The target is the bacterial oxalurate catabolism protein HpxZ.

Target sequence: MKNEAINQPATVAEVTAAFYRYEQALVSNDIAVLDELFWHDERTVRLGAGENLYGIEAIRAFRAARPSAGLNRRLQNTVITTFGDDFAVCSTEFTRVGSEKIGRQQQTWVKLPVGWRIVAAQVSLMG

Starting minibinder: NRPLTPAEEKRLDALRKLLRRHQRMIRRYLAQGGEEGLRSARHSQRAEAVILRIMRRIRNGDDGDFEDAP

Here is the predicted structure of the unmutated complex.
Amino acid sequence: MKNEAINQPATVAEVTAAFYRYEQALVSNDIAVLDELFWHDERTVRLGAGENLYGIEAIRAFRAARPSAGLNRRLQNTVITTFGDDFAVCSTEFTRVGSEKIGRQQQTWVKLPVGWRIVAAQVSLMG
Amino acid sequence: NRPLTPAEEKRLDALRKLLRRHQRMIRRYLAQGGEEGLRSARHSQRAEAVILRIMRRIRNGDDGDFEDAP
Repeated sequence: MKNEAINQPATVAEVTAAFYRYEQALVSNDIAVLDELFWHDERTVRLGAGENLYGIEAIRAFRAARPSAGLNRRLQNTVITTFGDDFAVCSTEFTRVGSEKIGRQQQTWVKLPVGWRIVAAQVSLMG
Repeated sequence: NRPLTPAEEKRLDALRKLLRRHQRMIRRYLAQGGEEGLRSARHSQRAEAVILRIMRRIRNGDDGDFEDAP
């Protein structure tokens, strides 16, 4: 891959917008946008601090079951890296009100015909 | 088992309805059969397993540490 294919400004801008659109949906508990931005496929994987979710139906079941309160968080040390025009890794740390634990999150994004979607995600808590 | 709070009871009631919906879908997909029927059943079974695990966590009072990156 040529150096110019990594972090092309237009691609970084697209993914950055999708990444923060997801963050705003999380903070506002906008379930429709959260569901939109995850790849609707059996191969989508989300490995969480307390749950391993394989496939979009498992991810939807988890969202329906989790509490809607306490989702506010602060992001820090966000790194967005793109490869070509259709693949990205987004990494960030986060803290939540009432917790001293630092969370870490990585998401793999792919640009599909319908737009940018999370195809894999992982979250862990330092502790 | 400990007594449930009213909020926990409401959550479990909602989850029981969701669970039964997935259980009905599993039965329908298995009856359909074939590669597509079995694939669809497997996905609903994975969702069923998640719901059951969360219901157990609520019943045991372990429901406060849900992951915050949906």

Every structure and outcome here reflects how a computational model sees the interface, and none comes from a laboratory measurement.

The first step, P70N, changes the binder's last residue and leaves predicted affinity about where it was. Pro70 lies against the target's Leu26, Leu34, Arg63 and Arg66, and its backbone hydrogen bonds to Tyr22. Asparagine keeps that bond but trades most of the packing for hydrogen bonds to target Arg46 and Arg66, while binder Phe66 loses touch with target Phe62. The polar gains may simply offset the nonpolar losses. The starting design remains the template, the best design so far and the one on which each replacement is made.

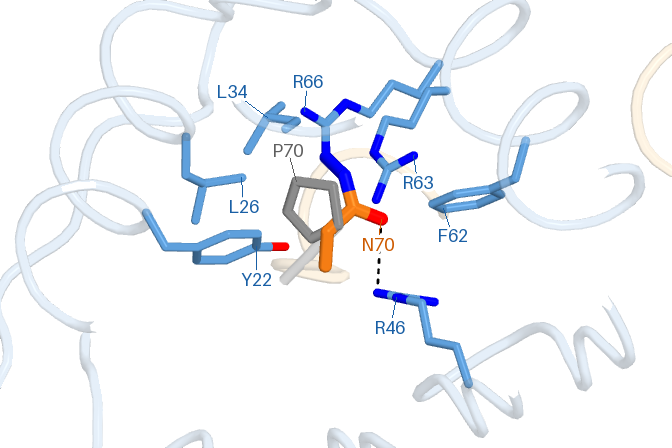
P70N near target Tyr22, Leu26, Arg46 and Arg66, with the old side chain in gray, the new one in orange and target residues in blue. Here and below, any dashes link polar atoms that lie close in one sampled model; the description keeps to bonds found in a majority of the models.

Next comes L15W in the binder's first helix, which is expected to reduce affinity. Leu15 rests on Ala65 in a target helix, but with tryptophan the model cannot place the binder reliably. There are no new contacts to interpret, though a bulky indole may not fit where a leucine does. Leu15 stays.

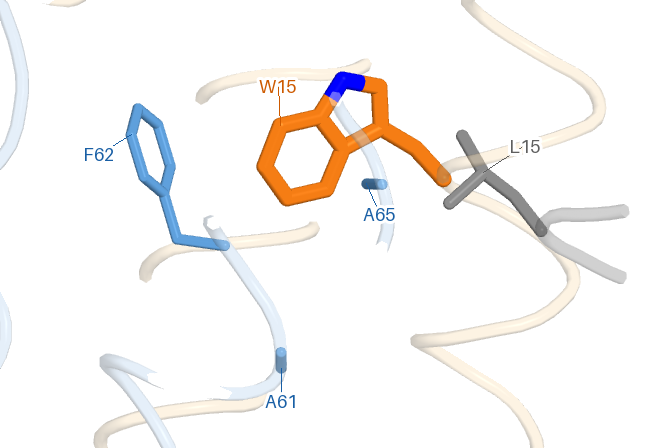
L15W beside target Ala61, Phe62 and Ala65.

With I54F, in the second helix, predicted affinity increases sharply. Ile54 touches the target's Phe62 and Ala65, and phenylalanine keeps both while also reaching Glu51 and Arg66. The broad aromatic ring plausibly covers this patch more fully than a branched aliphatic chain. Further along the helix, binder His43 exchanges its hydrogen bond to target Glu42 for bonds to the backbone of Ile56 and Glu57, and settles against Gly55. This variant becomes the template.

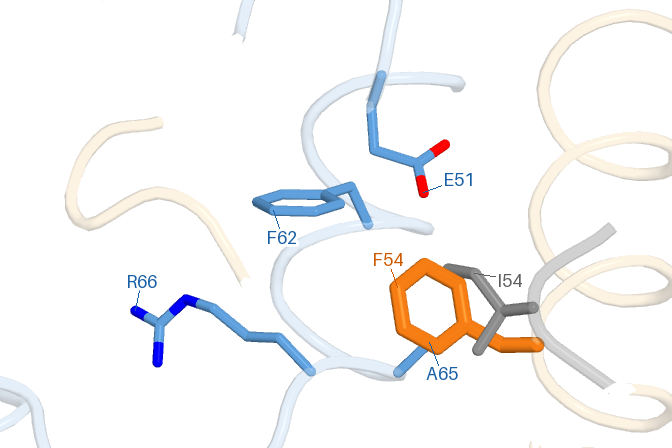
I54F among target Glu51, Phe62, Ala65 and Arg66.

Pairing I51V in the second helix with E67D in the tail loop gives a design that greatly underperforms in silico. Ile51 sits against target Ala61, which the shorter valine only grazes. Glu67 has little contact with the target, whereas Asp67 meets Ala49 and Leu125 and hydrogen bonds to the backbone of Gly50. Binder His43 also returns to its earlier bond with target Glu42. Lost helix packing could outweigh the tail's gains, but the two replacements cannot be separated here, and neither is kept.

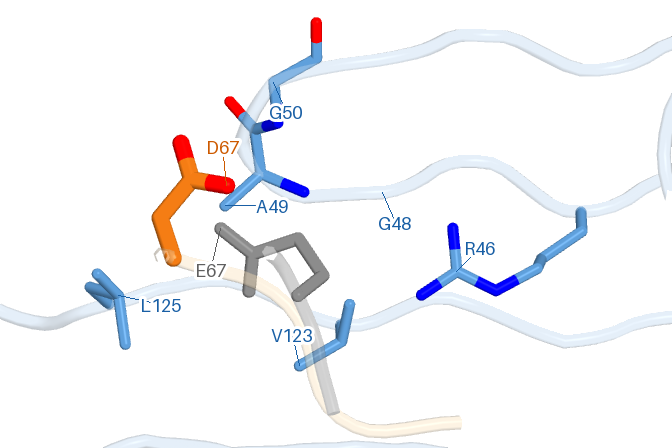
E67D with target Ala49, Gly50, Leu125 and their neighbours.

The following step combines F66T with E67D, and predicted affinity decreases. The binder's Phe66 lies across target Arg66 and Pro67, while threonine finds no lasting partner. This time Asp67 only brushes target Ala49, Arg96 and Val123, and binder His43 loses its two bonds to the target backbone. Removing the ring is a reasonable suspect, although the aspartate, present in both of these pairs, may share the blame. The template is unchanged.

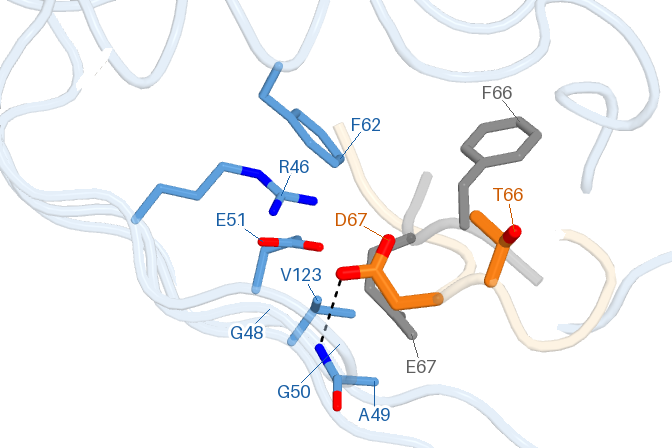
F66T and E67D near target Arg46, Ala49, Phe62 and Val123.

R11G in the first helix and A69T in the tail together make the design far less likely to bind, by the model. In the template, Arg11 hydrogen bonds to the backbone of target Ala65, and the backbone of Ala69 bonds to target Arg46. The double variant has no dependable bound arrangement, so its contacts cannot show which change matters. It is set aside.

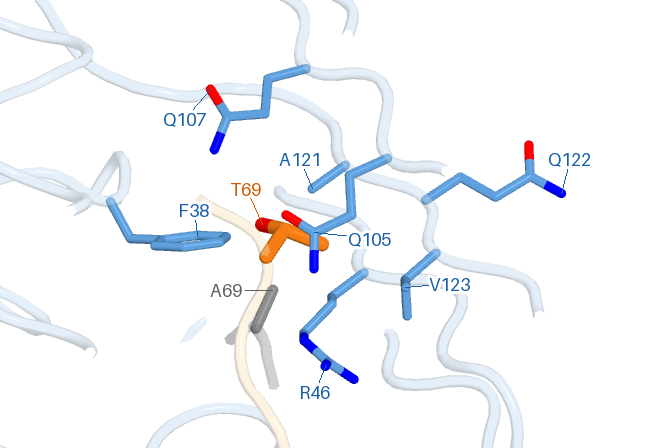
A69T with target Arg46, Gln105, Gln107 and Val123.

R11G alone is also expected to reduce affinity greatly, and again the model cannot settle on a placement. This replacement is therefore enough to cause a large drop without A69T. Glycine removes the side chain that reaches the backbone of target Ala65, and its flexibility may also loosen the binder's first helix. Arg11 is retained.

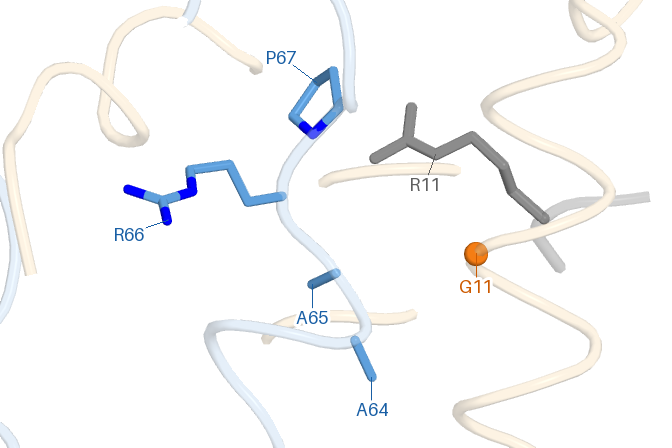
R11G opposite target Ala64, Ala65, Arg66 and Pro67.

Back in the tail, D68E underperforms the template in silico. Asp68 only skims target Arg46, Arg96 and Val123. The longer glutamate forms a salt bridge with Arg46, touches Gly48 and makes hydrogen bonds with Gly50 and Arg96, while binder His43 loses its bond to target Ile56. The local contacts look richer and do not explain the decline. The template keeps Asp68.

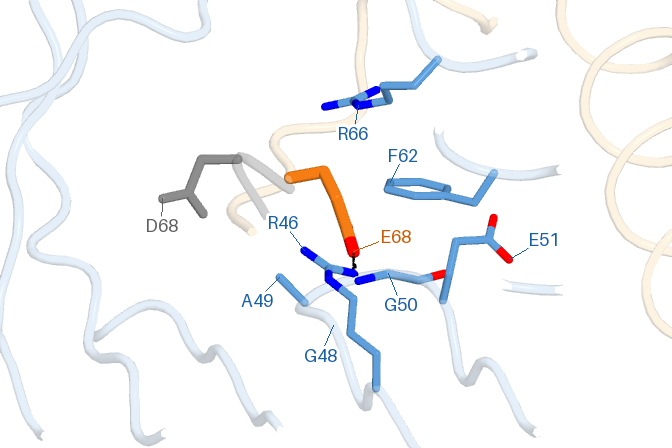
D68E near target Arg46, Gly48 and Gly50, with the old binder overlaid on the new pose.

Predicted affinity also decreases with R53K in the second helix. Arg53 forms a salt bridge with target Glu51, and lysine preserves it while adding a hydrogen bond to the backbone of Gly50. Elsewhere, binder His43 lets go of target Gly55, Ile56 and Glu57. Conserving the charge is evidently not enough to match the template, so lysine is dropped.

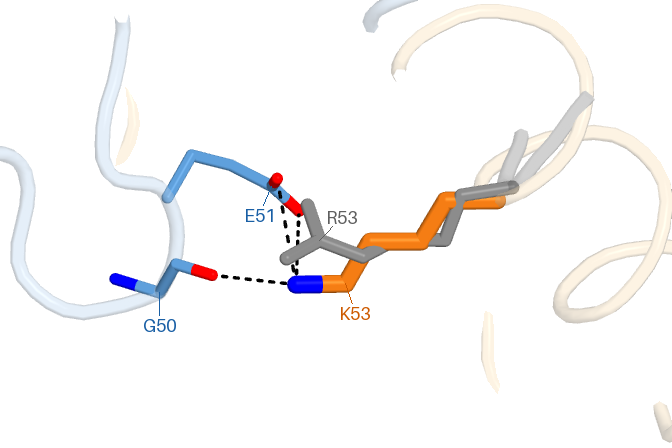
R53K beside target Gly50 and Glu51.

At the same position, R53L performs about as well as the template in silico. Leucine gives up the salt bridge and makes only glancing contact with target Gly50 and Glu51. Other contacts appear and may compensate: binder Val50 with target Ala58, binder Arg57 with the backbone of target Gly50, and binder Asp63 with target Pro67. His43 loses the same partners as it does with lysine, so that loss alone is unlikely to explain the previous step. The salt bridge at position 53 seems dispensable, but with no gain on offer, Arg53 stays.

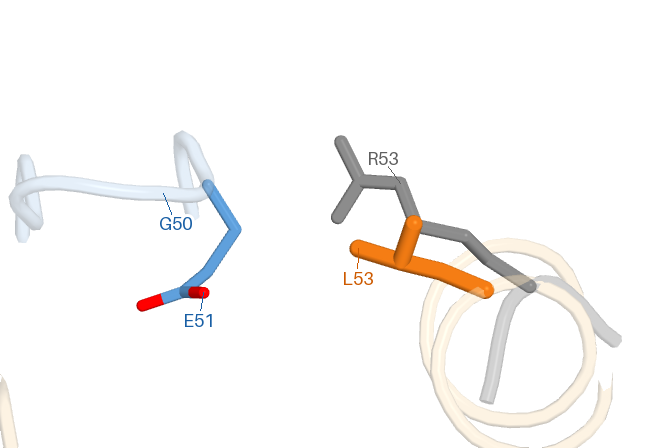
R53L beside target Gly50 and Glu51.

Combining H22V in the first helix with P70N is expected to enhance affinity. Valine sits against target Glu57, just as His22 does. At the tail's end, Pro70 touches target Phe62 and Arg63, whereas Asn70 lies against Arg46 and Val123 and adds backbone hydrogen bonds with Arg46 and Arg63 to the one with Tyr22. The first helix also engages more broadly, with Arg11 reaching target Pro67 and Leu15 reaching target Ala61 and Ala64, although binder Arg39 loses its salt bridge to target Glu42. The earlier neutral result for P70N hints at a role for valine, but it comes from a different template, so the credit belongs to the pair. Both replacements are carried forward.

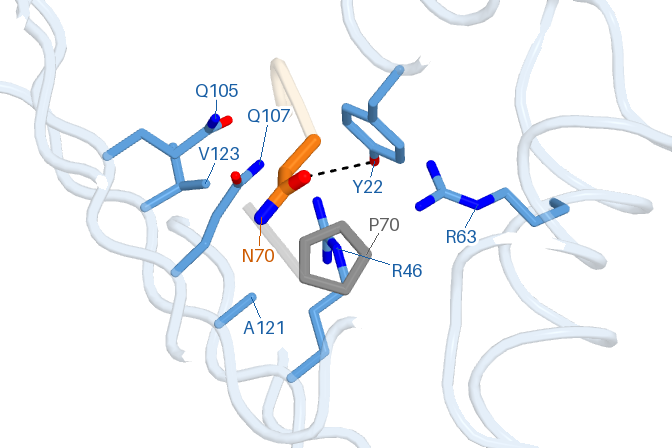
P70N near target Tyr22, Arg46, Arg63 and Val123, with the old binder overlaid on the new pose.

D68E returns on this new template, and predicted affinity is essentially unchanged. Here Asp68 already has a salt bridge with target Arg46, but it also sits near the negative charge of target Glu51. Glu68 has neither interaction and bonds through its backbone to target Arg96, while binder Ala69 loses contact with target Arg73 and Phe94. Relief from repulsion may balance the lost attraction, and the two D68E steps suggest that a replacement's effect depends on its surroundings. Asp68 remains.

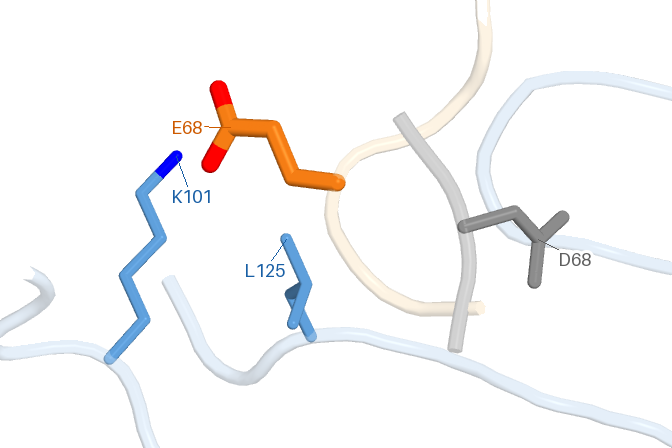
D68E with target Lys101 and Leu125, the old binder superimposed on the new pose.

With I58Y, near the end of the second helix, predicted affinity decreases steeply. Ile58 makes a nonpolar contact with target Ala65, and tyrosine substitutes a hydrogen bond to that residue's backbone. Binder Asp63 loses target Pro67, even as binder Arg11 and Ser40 gain contacts. A large ring with a polar tip may be a poor match for a spot that a compact aliphatic group covers well. Tyrosine is not adopted.

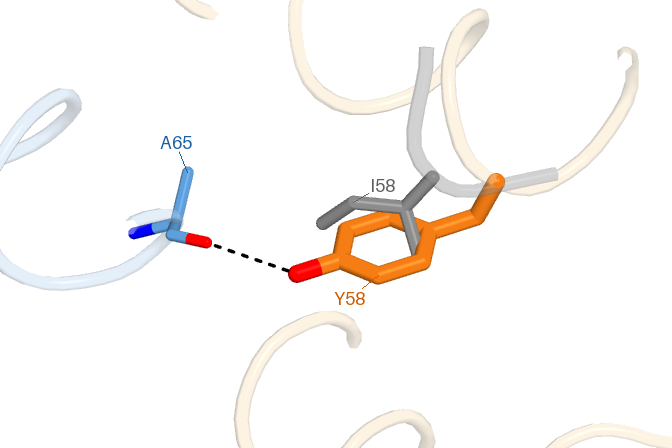
I58Y next to target Ala65.

S40K, toward the other end of that helix, makes the design more likely to bind, by the model. Serine and lysine alike have only marginal contact with target Glu42, and the visible gains are among their neighbours. Binder Arg39 regains its salt bridge with Glu42, and binder His43 bonds to the Glu42 backbone and rests against target Tyr54, though Ala69 in the tail loses its bond to target Arg73. Extra positive charge near an acidic residue may help, as may lysine's greater preference for helices. The Lys40 variant is now the template.

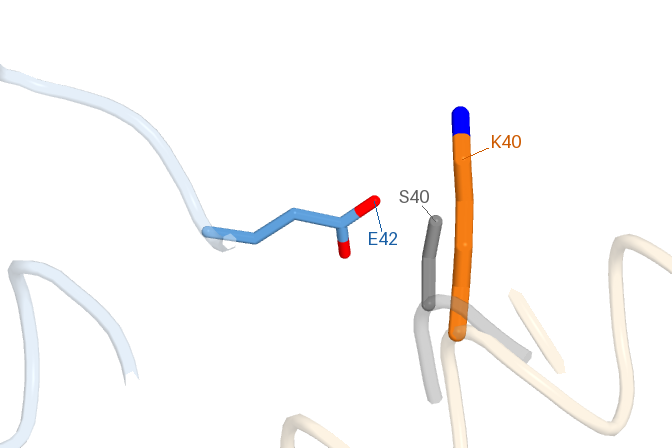
S40K next to target Glu42.

The next step joins I58M with A69T, a pair expected to reduce affinity. Methionine touches target Ala65 as isoleucine does. Ala69 has only faint contacts, while Thr69 nestles against target Arg66, Leu71 and Arg96 and hydrogen bonds to both arginines. These contacts do not account for the decrease. Methionine's flexibility or threonine's branching could carry a cost, but neither is tested alone, and both are left behind.

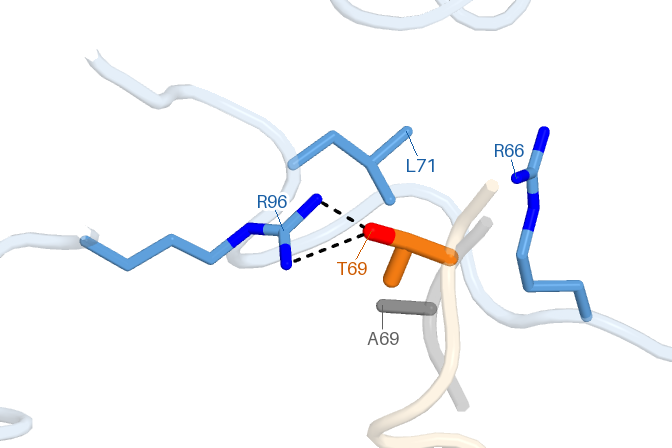
A69T among target Arg66, Leu71 and Arg96.

S44L, in the second helix, underperforms in silico. Ser44 has no consistent partner on the target, whereas leucine presses against Glu57 and Ala58, and the binder shifts. Its Leu15 leaves target Ala61 and Ala64, its Leu18 moves from target Arg60 to Ala64 and Ala65, and its Tyr29 bonds to target Glu57. The added bulk appears to push the first helix out of a more favorable seat, so Ser44 stays.

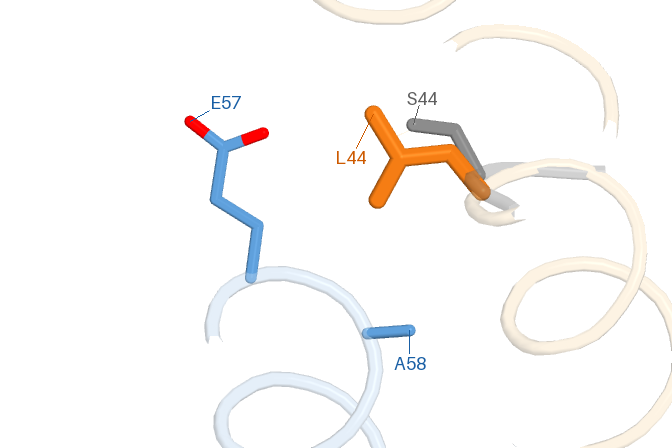
S44L near target Glu57 and Ala58, with the old binder overlaid on the new pose.

The best design in the series carries H22V, S40K, I54F and P70N. It far outperforms the starting design in silico, and its interface is predicted with confidence.

Final sequence: NRPLTPAEEKRLDALRKLLRRVQRMIRRYLAQGGEEGLRKARHSQRAEAVILRFMRRIRNGDDGDFEDAN

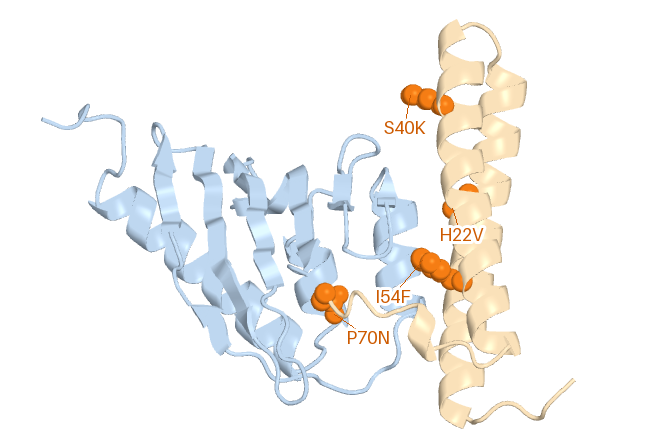
The final complex, with the target in pale blue, the binder in pale orange and the side chains of H22V, S40K, I54F and P70N as orange spheres.

For HpxZ, the predictions favor a binder that covers the target's stretch from Ala61 to Pro67 with well-fitted nonpolar side chains. An aromatic ring at binder position 54 has the clearest support, with aliphatic residues at 15 and 58 around it and Arg11 reaching the backbone of target Ala65. Keeping Ile51 and Phe66 also looks prudent, though that evidence comes from paired replacements, as does the case for Val22 with Asn70.

Around this core, the predictions favor complementary charge. Binder Arg39 and Lys40 sit near target Glu42, Arg21 pairs with target Glu57, and Asp68 pairs with target Arg46. Binder Arg53 and Arg57 face target Glu51, although position 53 tolerates leucine and fares worse with lysine. The changes to avoid are glycine at 11, large rings at 15 or 58, and leucine's bulk at 44. Extra contacts in the tail are not, on their own, a reliable sign of higher predicted affinity.